# Designing an antibody against a deazaflavin-dependent oxidoreductase

The target is a deazaflavin-dependent oxidoreductase of the nitroreductase family, from Actinomycetes. Its site combines an arginine-rich loop with neighbouring strands and helices.

Target sequence: MFGSPLVGVVNRLFVGLLGAPVLGRFARRGLTRIRYVGRRSGRTVETPVGYRRAGDEIVINVLAPDKKVWWRNFTGDGGPITLLDVDGGRAGYAVAHRDARGRVEVRVRLG

Starting antibody Fv: VH: QVQLVQSGAEVKKPGASVKVSCKASGYTSTNHYAHWVRQAPGQGLEWMGRIPIIFDIKKYAPRLQDRVTMTRDTSTSTVYMELSSLRSEDTAVYYCARMPYLTTAELYWGQGTTVTVSS VL: DVVMTQSPLSLPVTLGQPASISCKSSQSFVHHDGIASVNWFQQRPGQSPRRLIYETSKRDSGVPDRFSGSGSGTDFTLKISRVEAEDVGVYYCMQLIDYSWTFGQGTRLEIK

Predicted structure:
């Protein structure tokens, strides 16, 4: 995140819905194919995702996460990813987080 | 097309350190892992660790993690492996390798660097 | 910890005959599309390793078609349909796990 204790308002207003870590900033939405090498299989995987973007941060809310496997590649320390349809193909580093309600968010820092 | 060229052979005494370099040419992308692998005489290949070129997530083999340091200099396309507190069993050929983040179809090896540790 | 176990460790073969090398992973890893995969390497004396096979069965560039790989789950095999003199060397399987590499102990192929 940005390292400040938040700008005088605990900015929970952007939590989840906007997904961006930047305070008060409206995220753009898009679609992209992602590509990565499976951390267990060693195979190259591509799949389409919806995302929100603020600057160099990408957030993917995983719909129906219990029925999908791809986000598990990015749990723990995460892993390298490419967003094929962002900026003409952009590398990043993805980390998946699952909250107490079972929702999954994959955050990507673009490189 | 991609070539990895390693630094020359080293002779060291026990307790010293060695730093081996591996320079990439013919390729400018930073979207690779660099790996280090060693092989003692008559023995198999031992993975030592990996360092991504542009991200800060590196990992070392548990057996070596307290003695190995891997670094990179992106301006010269060079990665380094340093092994400290050398022992005679560290006598080996040390190889660098590179693999892209996005595919396992490409893999590049250096020519190897012989490190001899003797009393 | 994942261990890759090769058999046999020493493989004498008559020129022109087939050879087969087994590699077993101590753990099965399953991803969404995902059967664990292995790489196979050949190392001639005094040389860097050369990859023969990636993703279990795909030949790397320039690898003769007498080399083939197969397997799934924990059991993987490298086959050489007709051994040639140039095939002498040590063969390693390797599994890529969490972007880290785990090698088998090697199989030394020799001509009888």
């Amino acid at each position: 995140m940005f390292g400040s204790p938040l700008v005088g308002v605990v900015n929970r207003l952007f939590v989840g819905l906007l997904g961006a870590p930047v305070l008060g900033r409206f995220a753009r939405r898009g679609l992209t194919r992602i590509r990565y090498v499976g951390r267990r299989s060693g195979r190259t995987v591509e799949t389409p995702v919806g995302y929100r973007r603020a600057g160099d941060e990408i957030v993917i809310n995983v719909l129906a996460p219990d029925k999908k496997v791809w986000w598990r590649n990015f749990t723990g320390d995460g892993g390298p990813i490419t967003l094929l349809d962002v900026d003409g193909g952009r590398a990043g580093y993805a980390v998946a987080h699952r909250d107490a309600r079972g929702r999954v968010e994959v955050r990507v820092r673009l490189g | 097309q991609v070539q990895l060229v390693q630094s020359g052979a080293e002779v060291k005494k026990p307790g010293a350190s060695v730093k081996v370099s591996c320079k990439a040419s013919g390729y400018t992308s930073t979207n690779h892992y660099a790996h280090w692998v060693r092989q003692a005489p008559g023995q198999g290949l031992e993975w030592m660790g990996r360092i991504p070129i542009i991200f800060d997530i590196k990992k070392y083999a548990p057996r070596l993690q307290d003695r190995v340091t891997m670094t990179r200099d992106t301006s010269t396309s060079t990665v380094y492996m340093e092994l400290s507190s050398l022992r005679s069993e560290d006598t080996a050929v040390y190889y660098c390798a590179r693999m892209p983040y996005l595919t396992t179809a490409e893999l590049y090896w250096g020519q190897g660097t012989t490190v001899t540790v003797s009393s | 910890d994942v261990v890759m176990t090769q058999s046999p460790l020493s493989l004498p073969v008559t020129l022109g005959q087939p050879a087969s090398i087994s590699c077993k992973s101590s753990q099965s890893f399953v991803h969404h599309d995902g059967i664990a995969s292995v790489n196979w390497f050949q190392q001639r004396p005094g040389q860097s390793p050369r990859r023969l096979i990636y993703e279990t069965s795909k030949r790397d560039s320039g690898v003769p078609d007498r080399f083939s790989g197969s397997g799934s789950g924990t059991d993987f095999t490298l086959k050489i349909s007709r051994v040639e003199a140039e095939d002498v060397g040590v063969y390693y399987c390797m599994q890529l796990i969490d972007y880290s590499w785990t090698f088998g102990q090697g199989t030394r192929l020799e001509i009888k």

All structures and binding outcomes here are predictions, with no measurements behind them. Numbering is sequential along each chain. Antibody residues are marked VH or VL, and unmarked residues belong to the target.

## 1. VH T104I

VH Thr104, in CDR-H3, rests against Val37. If the starting design acquires T104I, which way does predicted binding move?

Probably nowhere. Isoleucine also touches Val37, and contacts shuffle elsewhere with no apparent net benefit. The start remains the running best.

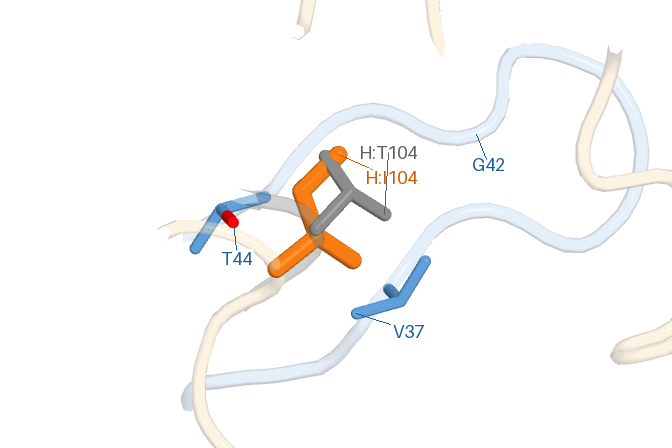
VH T104I beside Val37, Gly42 and Thr44, with the old side chain gray, the new one orange and target residues blue. Throughout, dashed lines are the polar contacts of just the one model drawn; the text goes by what most predictions agree on, which may be fewer bonds.

## 2. VH Y101F

VH Tyr101, in CDR-H3, lies against Pro80. True or false: Y101F strengthens binding?

True, predicted binding improves, and the edit is kept. Phenylalanine still meets Pro80, so the contacts do not explain the gain. Dropping the hydroxyl may make the ring easier to bury.

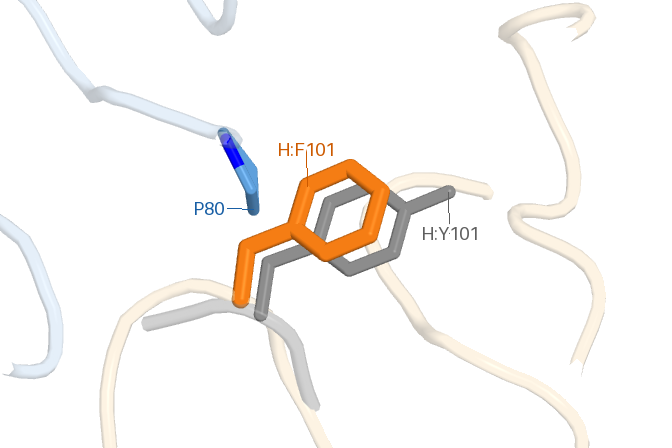
VH Y101F beside Pro80.

## 3. VH F101I

Is F101I, which replaces that VH ring against Pro80, deleterious to binding?

Yes, the predicted loss is large. Isoleucine reaches Pro80, but VH Asn31 loses Ala91 and VL Asp98 loses its salt bridge to Arg40. A flat ring may seat the loop better than a branched side chain.

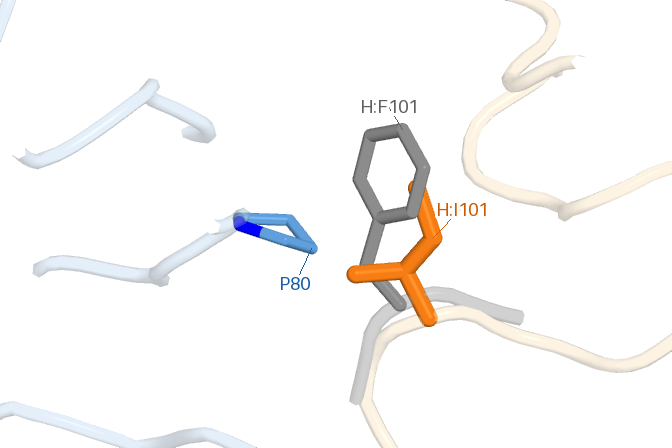
VH F101I beside Pro80.

## 4. VL D33S

VL Asp33, in CDR-L1, touches Gly38 and hydrogen-bonds to Ser41 and the Arg39 backbone. Where would D33S take binding?

Downward, the prediction says. The mutant docks differently, with serine bonding to the Gly42 backbone. Aspartate probably helps position the antibody on this positively charged loop.

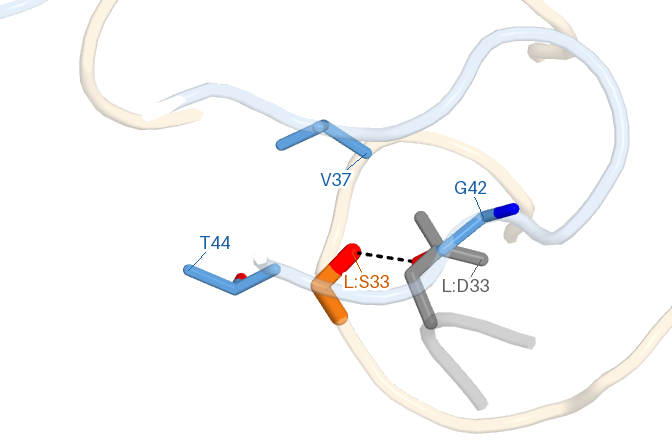
VL D33S near Val37, Gly42 and Thr44, with the old binder laid onto the new pose.

## 5. VH L102D

VH Leu102, in CDR-H3, touches Arg35 and Thr82 and makes a backbone hydrogen bond with Thr44. True or false: L102D tightens binding?

True, computed binding improves, and this mutant becomes the running best. Aspartate forms a salt bridge with Arg35, and CDR-L1 gains contacts with Arg40 and Ser41. These gains seem to outweigh contacts lost at VH Thr104 and VL Asp98.

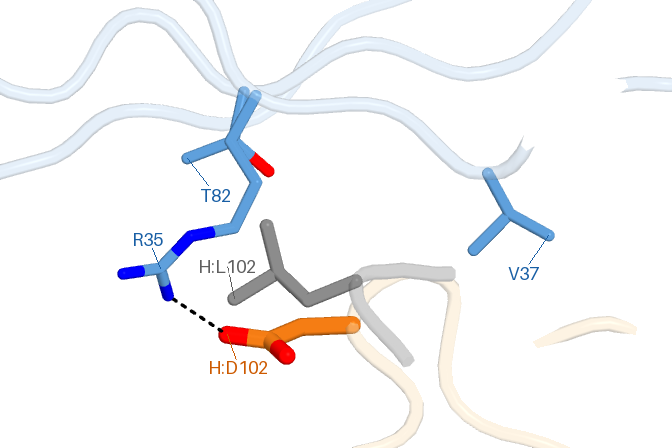
VH L102D beside Arg35, Val37 and Thr82.

## 6. VL I35E

VL Ile35, in CDR-L1, makes a backbone hydrogen bond with Arg43. Does I35E harm binding?

No, it is predicted to be neutral, and isoleucine stays. Glutamate keeps the bond, which presumably depends little on the side chain.

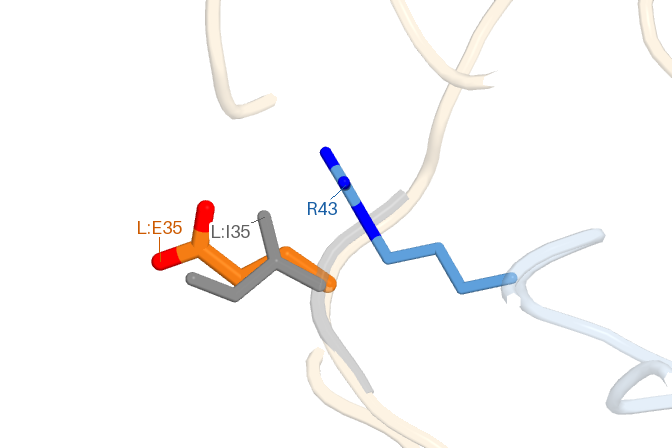
VL I35E beside Arg43.

## 7. VL S37F

VL Ser37, in CDR-L1, touches Arg43 and bonds to the Ser41 backbone through both its own backbone and its hydroxyl. If the running best acquires S37F, where does binding go?

Sharply downward, as modelled. Phenylalanine finds no lasting contact, the pose shifts, and the salt bridge from VH Asp102 to Arg35 disappears. The ring is probably too bulky here.

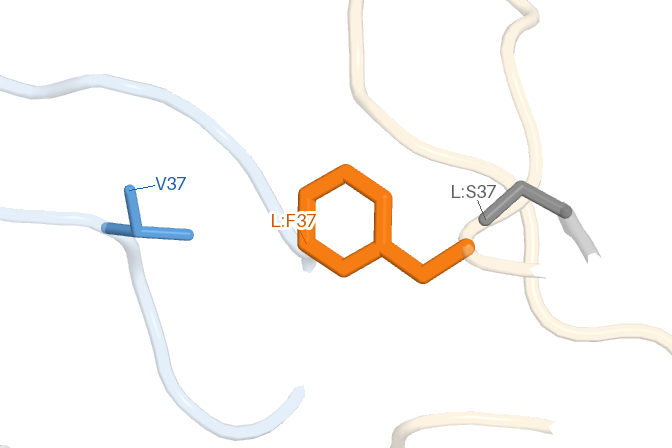
VL S37F near Val37, with the old binder laid onto the new pose.

## 8. VL S37E

True or false: S37E, replacing the same VL serine beside Ser41 and Arg43, strengthens binding?

False; predicted binding is far weaker. The antibody adopts another pose, in which glutamate has no stable partner on the target. Even near arginines, an acid apparently cannot replace serine's close fit.

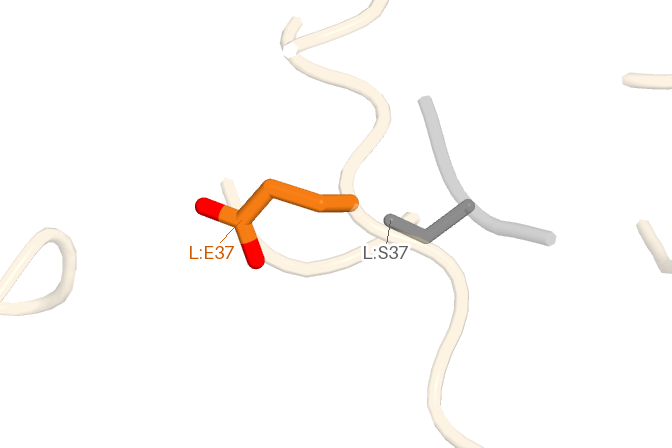
VL S37E, with the old binder laid onto the new pose.

## 9. VL H32D

VL His32, in CDR-L1, leans on Val69 and Arg72. Is H32D deleterious?

No, expected binding is about the same, and the edit is not kept. Aspartate retains Val69 and forms a salt bridge with Arg40. Losing the Arg72 contact and VL Gln27's bond to Arg40 may cancel that gain.

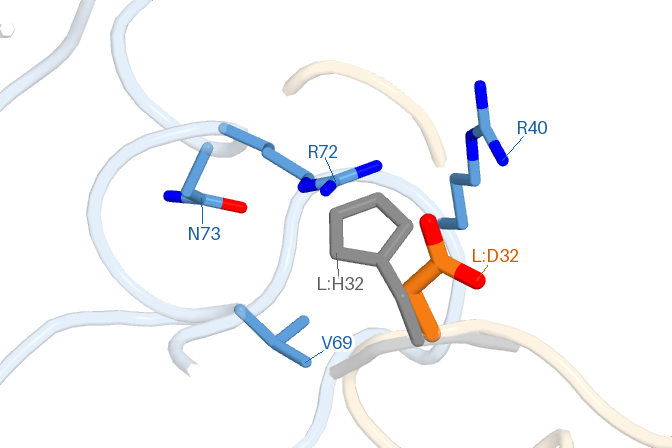
VL H32D among Arg40, Val69, Arg72 and Asn73.

## 10. VH P52L

VH Pro52, in CDR-H2, has no consistent contact with the target. Which direction would P52L move binding?

Strongly upward, by prediction, and the edit is carried forward. Leucine reaches Pro80 and Tyr93, while VH Phe101 gains Ile81 and VH Asp102 gains Thr82. A few contacts lapse elsewhere, but leucine probably fills a hydrophobic gap.

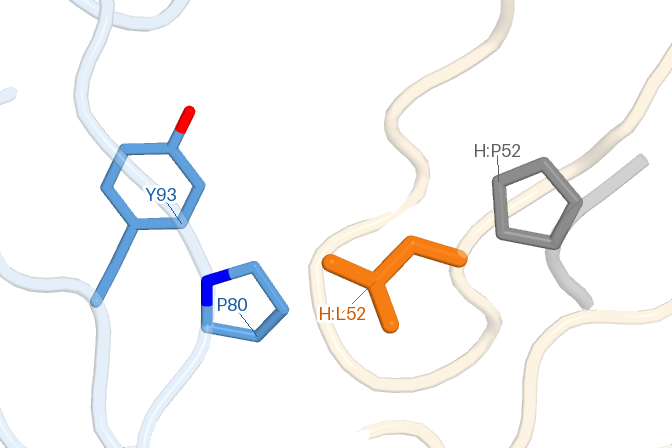
VH P52L beside Pro80 and Tyr93.

## 11. VL S37G

VL Ser37 still holds Ser41 and touches Arg43. True or false: S37G improves binding?

False; modelled binding weakens. Glycine keeps the bond between backbones but loses the hydroxyl's bond and the Arg43 contact. Smallness alone seems insufficient.

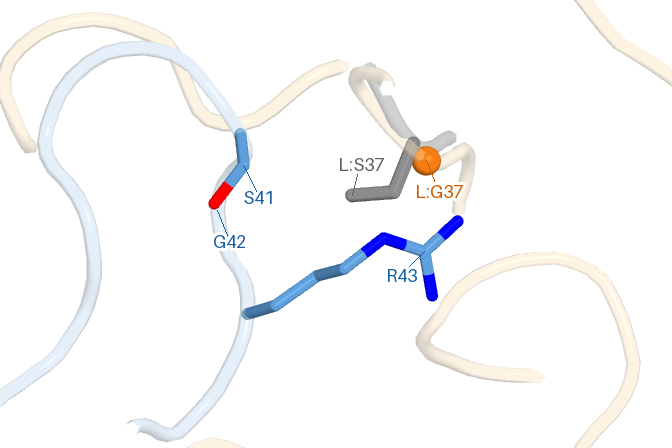
VL S37G beside Ser41, Gly42 and Arg43.

## 12. VH N31S

VH Asn31, in CDR-H1, now only grazes Ala91. Does N31S hurt binding?

No, it is computed to be neutral, and asparagine stays. Serine also just brushes Ala91, suggesting that neither contributes much.

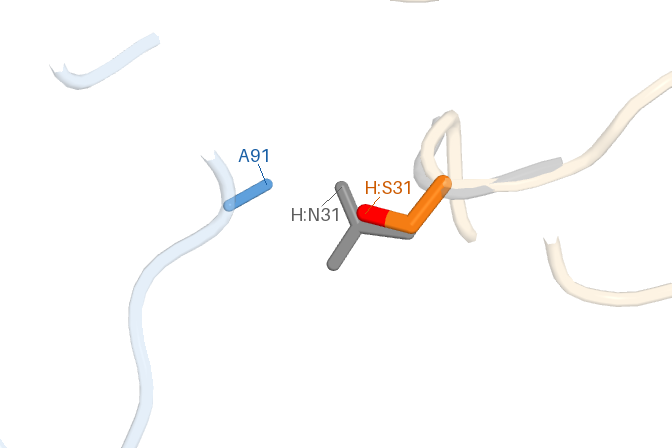
VH N31S beside Ala91.

## 13. VH N31W

Suppose N31W replaces that VH asparagine at the fringe of Ala91. Which way does binding move?

It is predicted to fall. Tryptophan covers Ala91, Gly92 and Gly111, but VH Phe55 loses both glycines. The large ring seems to displace a useful neighbour.

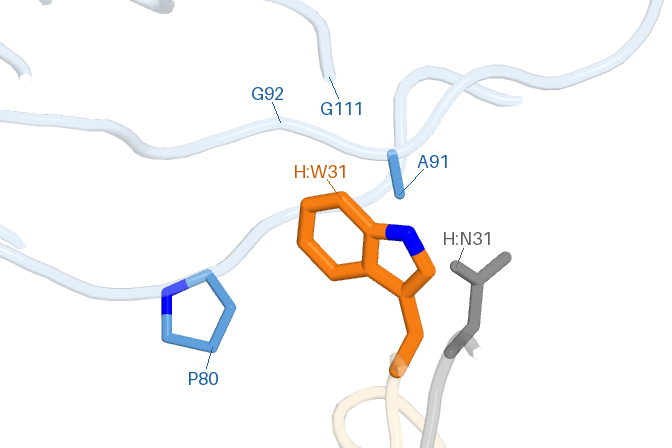
VH N31W among Pro80, Ala91, Gly92 and Gly111.

## 14. VL I35E

VL Ile35 retains its backbone bond with Arg43. True or false: I35E strengthens binding now that VH Leu52 is present?

False; predicted binding is essentially unchanged, and the edit is dropped. The backbone bond persists and VL Asp33 regains a bond to Ser41. Glutamate forms no salt bridge, which may be why its charge adds little.

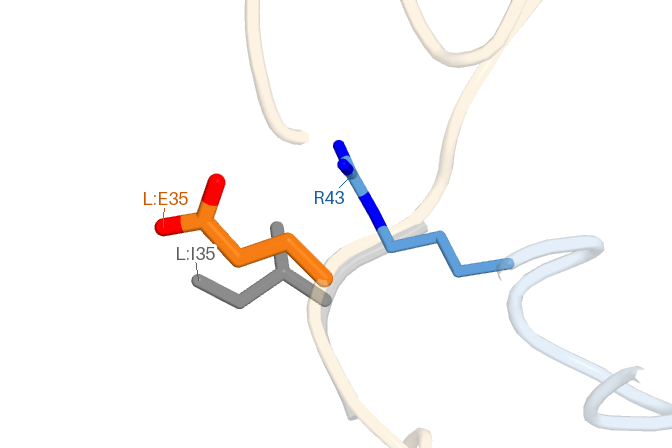
VL I35E beside Arg43.

## Which design comes out best?

Mutant 10, carrying VH P52L, Y101F and L102D, is predicted to bind far better than the start, and its interface is modelled with confidence.

Final sequence: VH: QVQLVQSGAEVKKPGASVKVSCKASGYTSTNHYAHWVRQAPGQGLEWMGRILIIFDIKKYAPRLQDRVTMTRDTSTSTVYMELSSLRSEDTAVYYCARMPFDTTAELYWGQGTTVTVSS VL: DVVMTQSPLSLPVTLGQPASISCKSSQSFVHHDGIASVNWFQQRPGQSPRRLIYETSKRDSGVPDRFSGSGSGTDFTLKISRVEAEDVGVYYCMQLIDYSWTFGQGTRLEIK

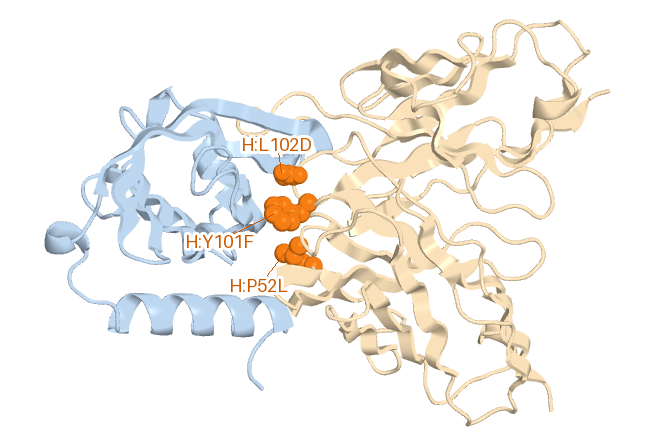
The final complex, with the target pale blue, the binder pale orange and side chains that differ from the start as orange spheres.

## What does this target want from a binder?

The predictions favor hydrophobic side chains around Pro80 and Tyr93: leucine at VH 52 and phenylalanine at VH 101, alongside VH Phe55 and VH Ile57. They also favor aspartate at VH 102, facing Arg35.

Along Arg39 to Arg43, they favor short polar residues, especially VL Asp33 and VL Ser37. VL Glu55, VL Asp98 and VL Tyr99 also hold this stretch, though no edit tests them.

They argue against bulk, glutamate or glycine at VL 37, serine at VL 33, isoleucine at VH 101 and tryptophan at VH 31. Acids at VL 32 or VL 35 bring no predicted gain, so added negative charge seems to help only where it is well placed.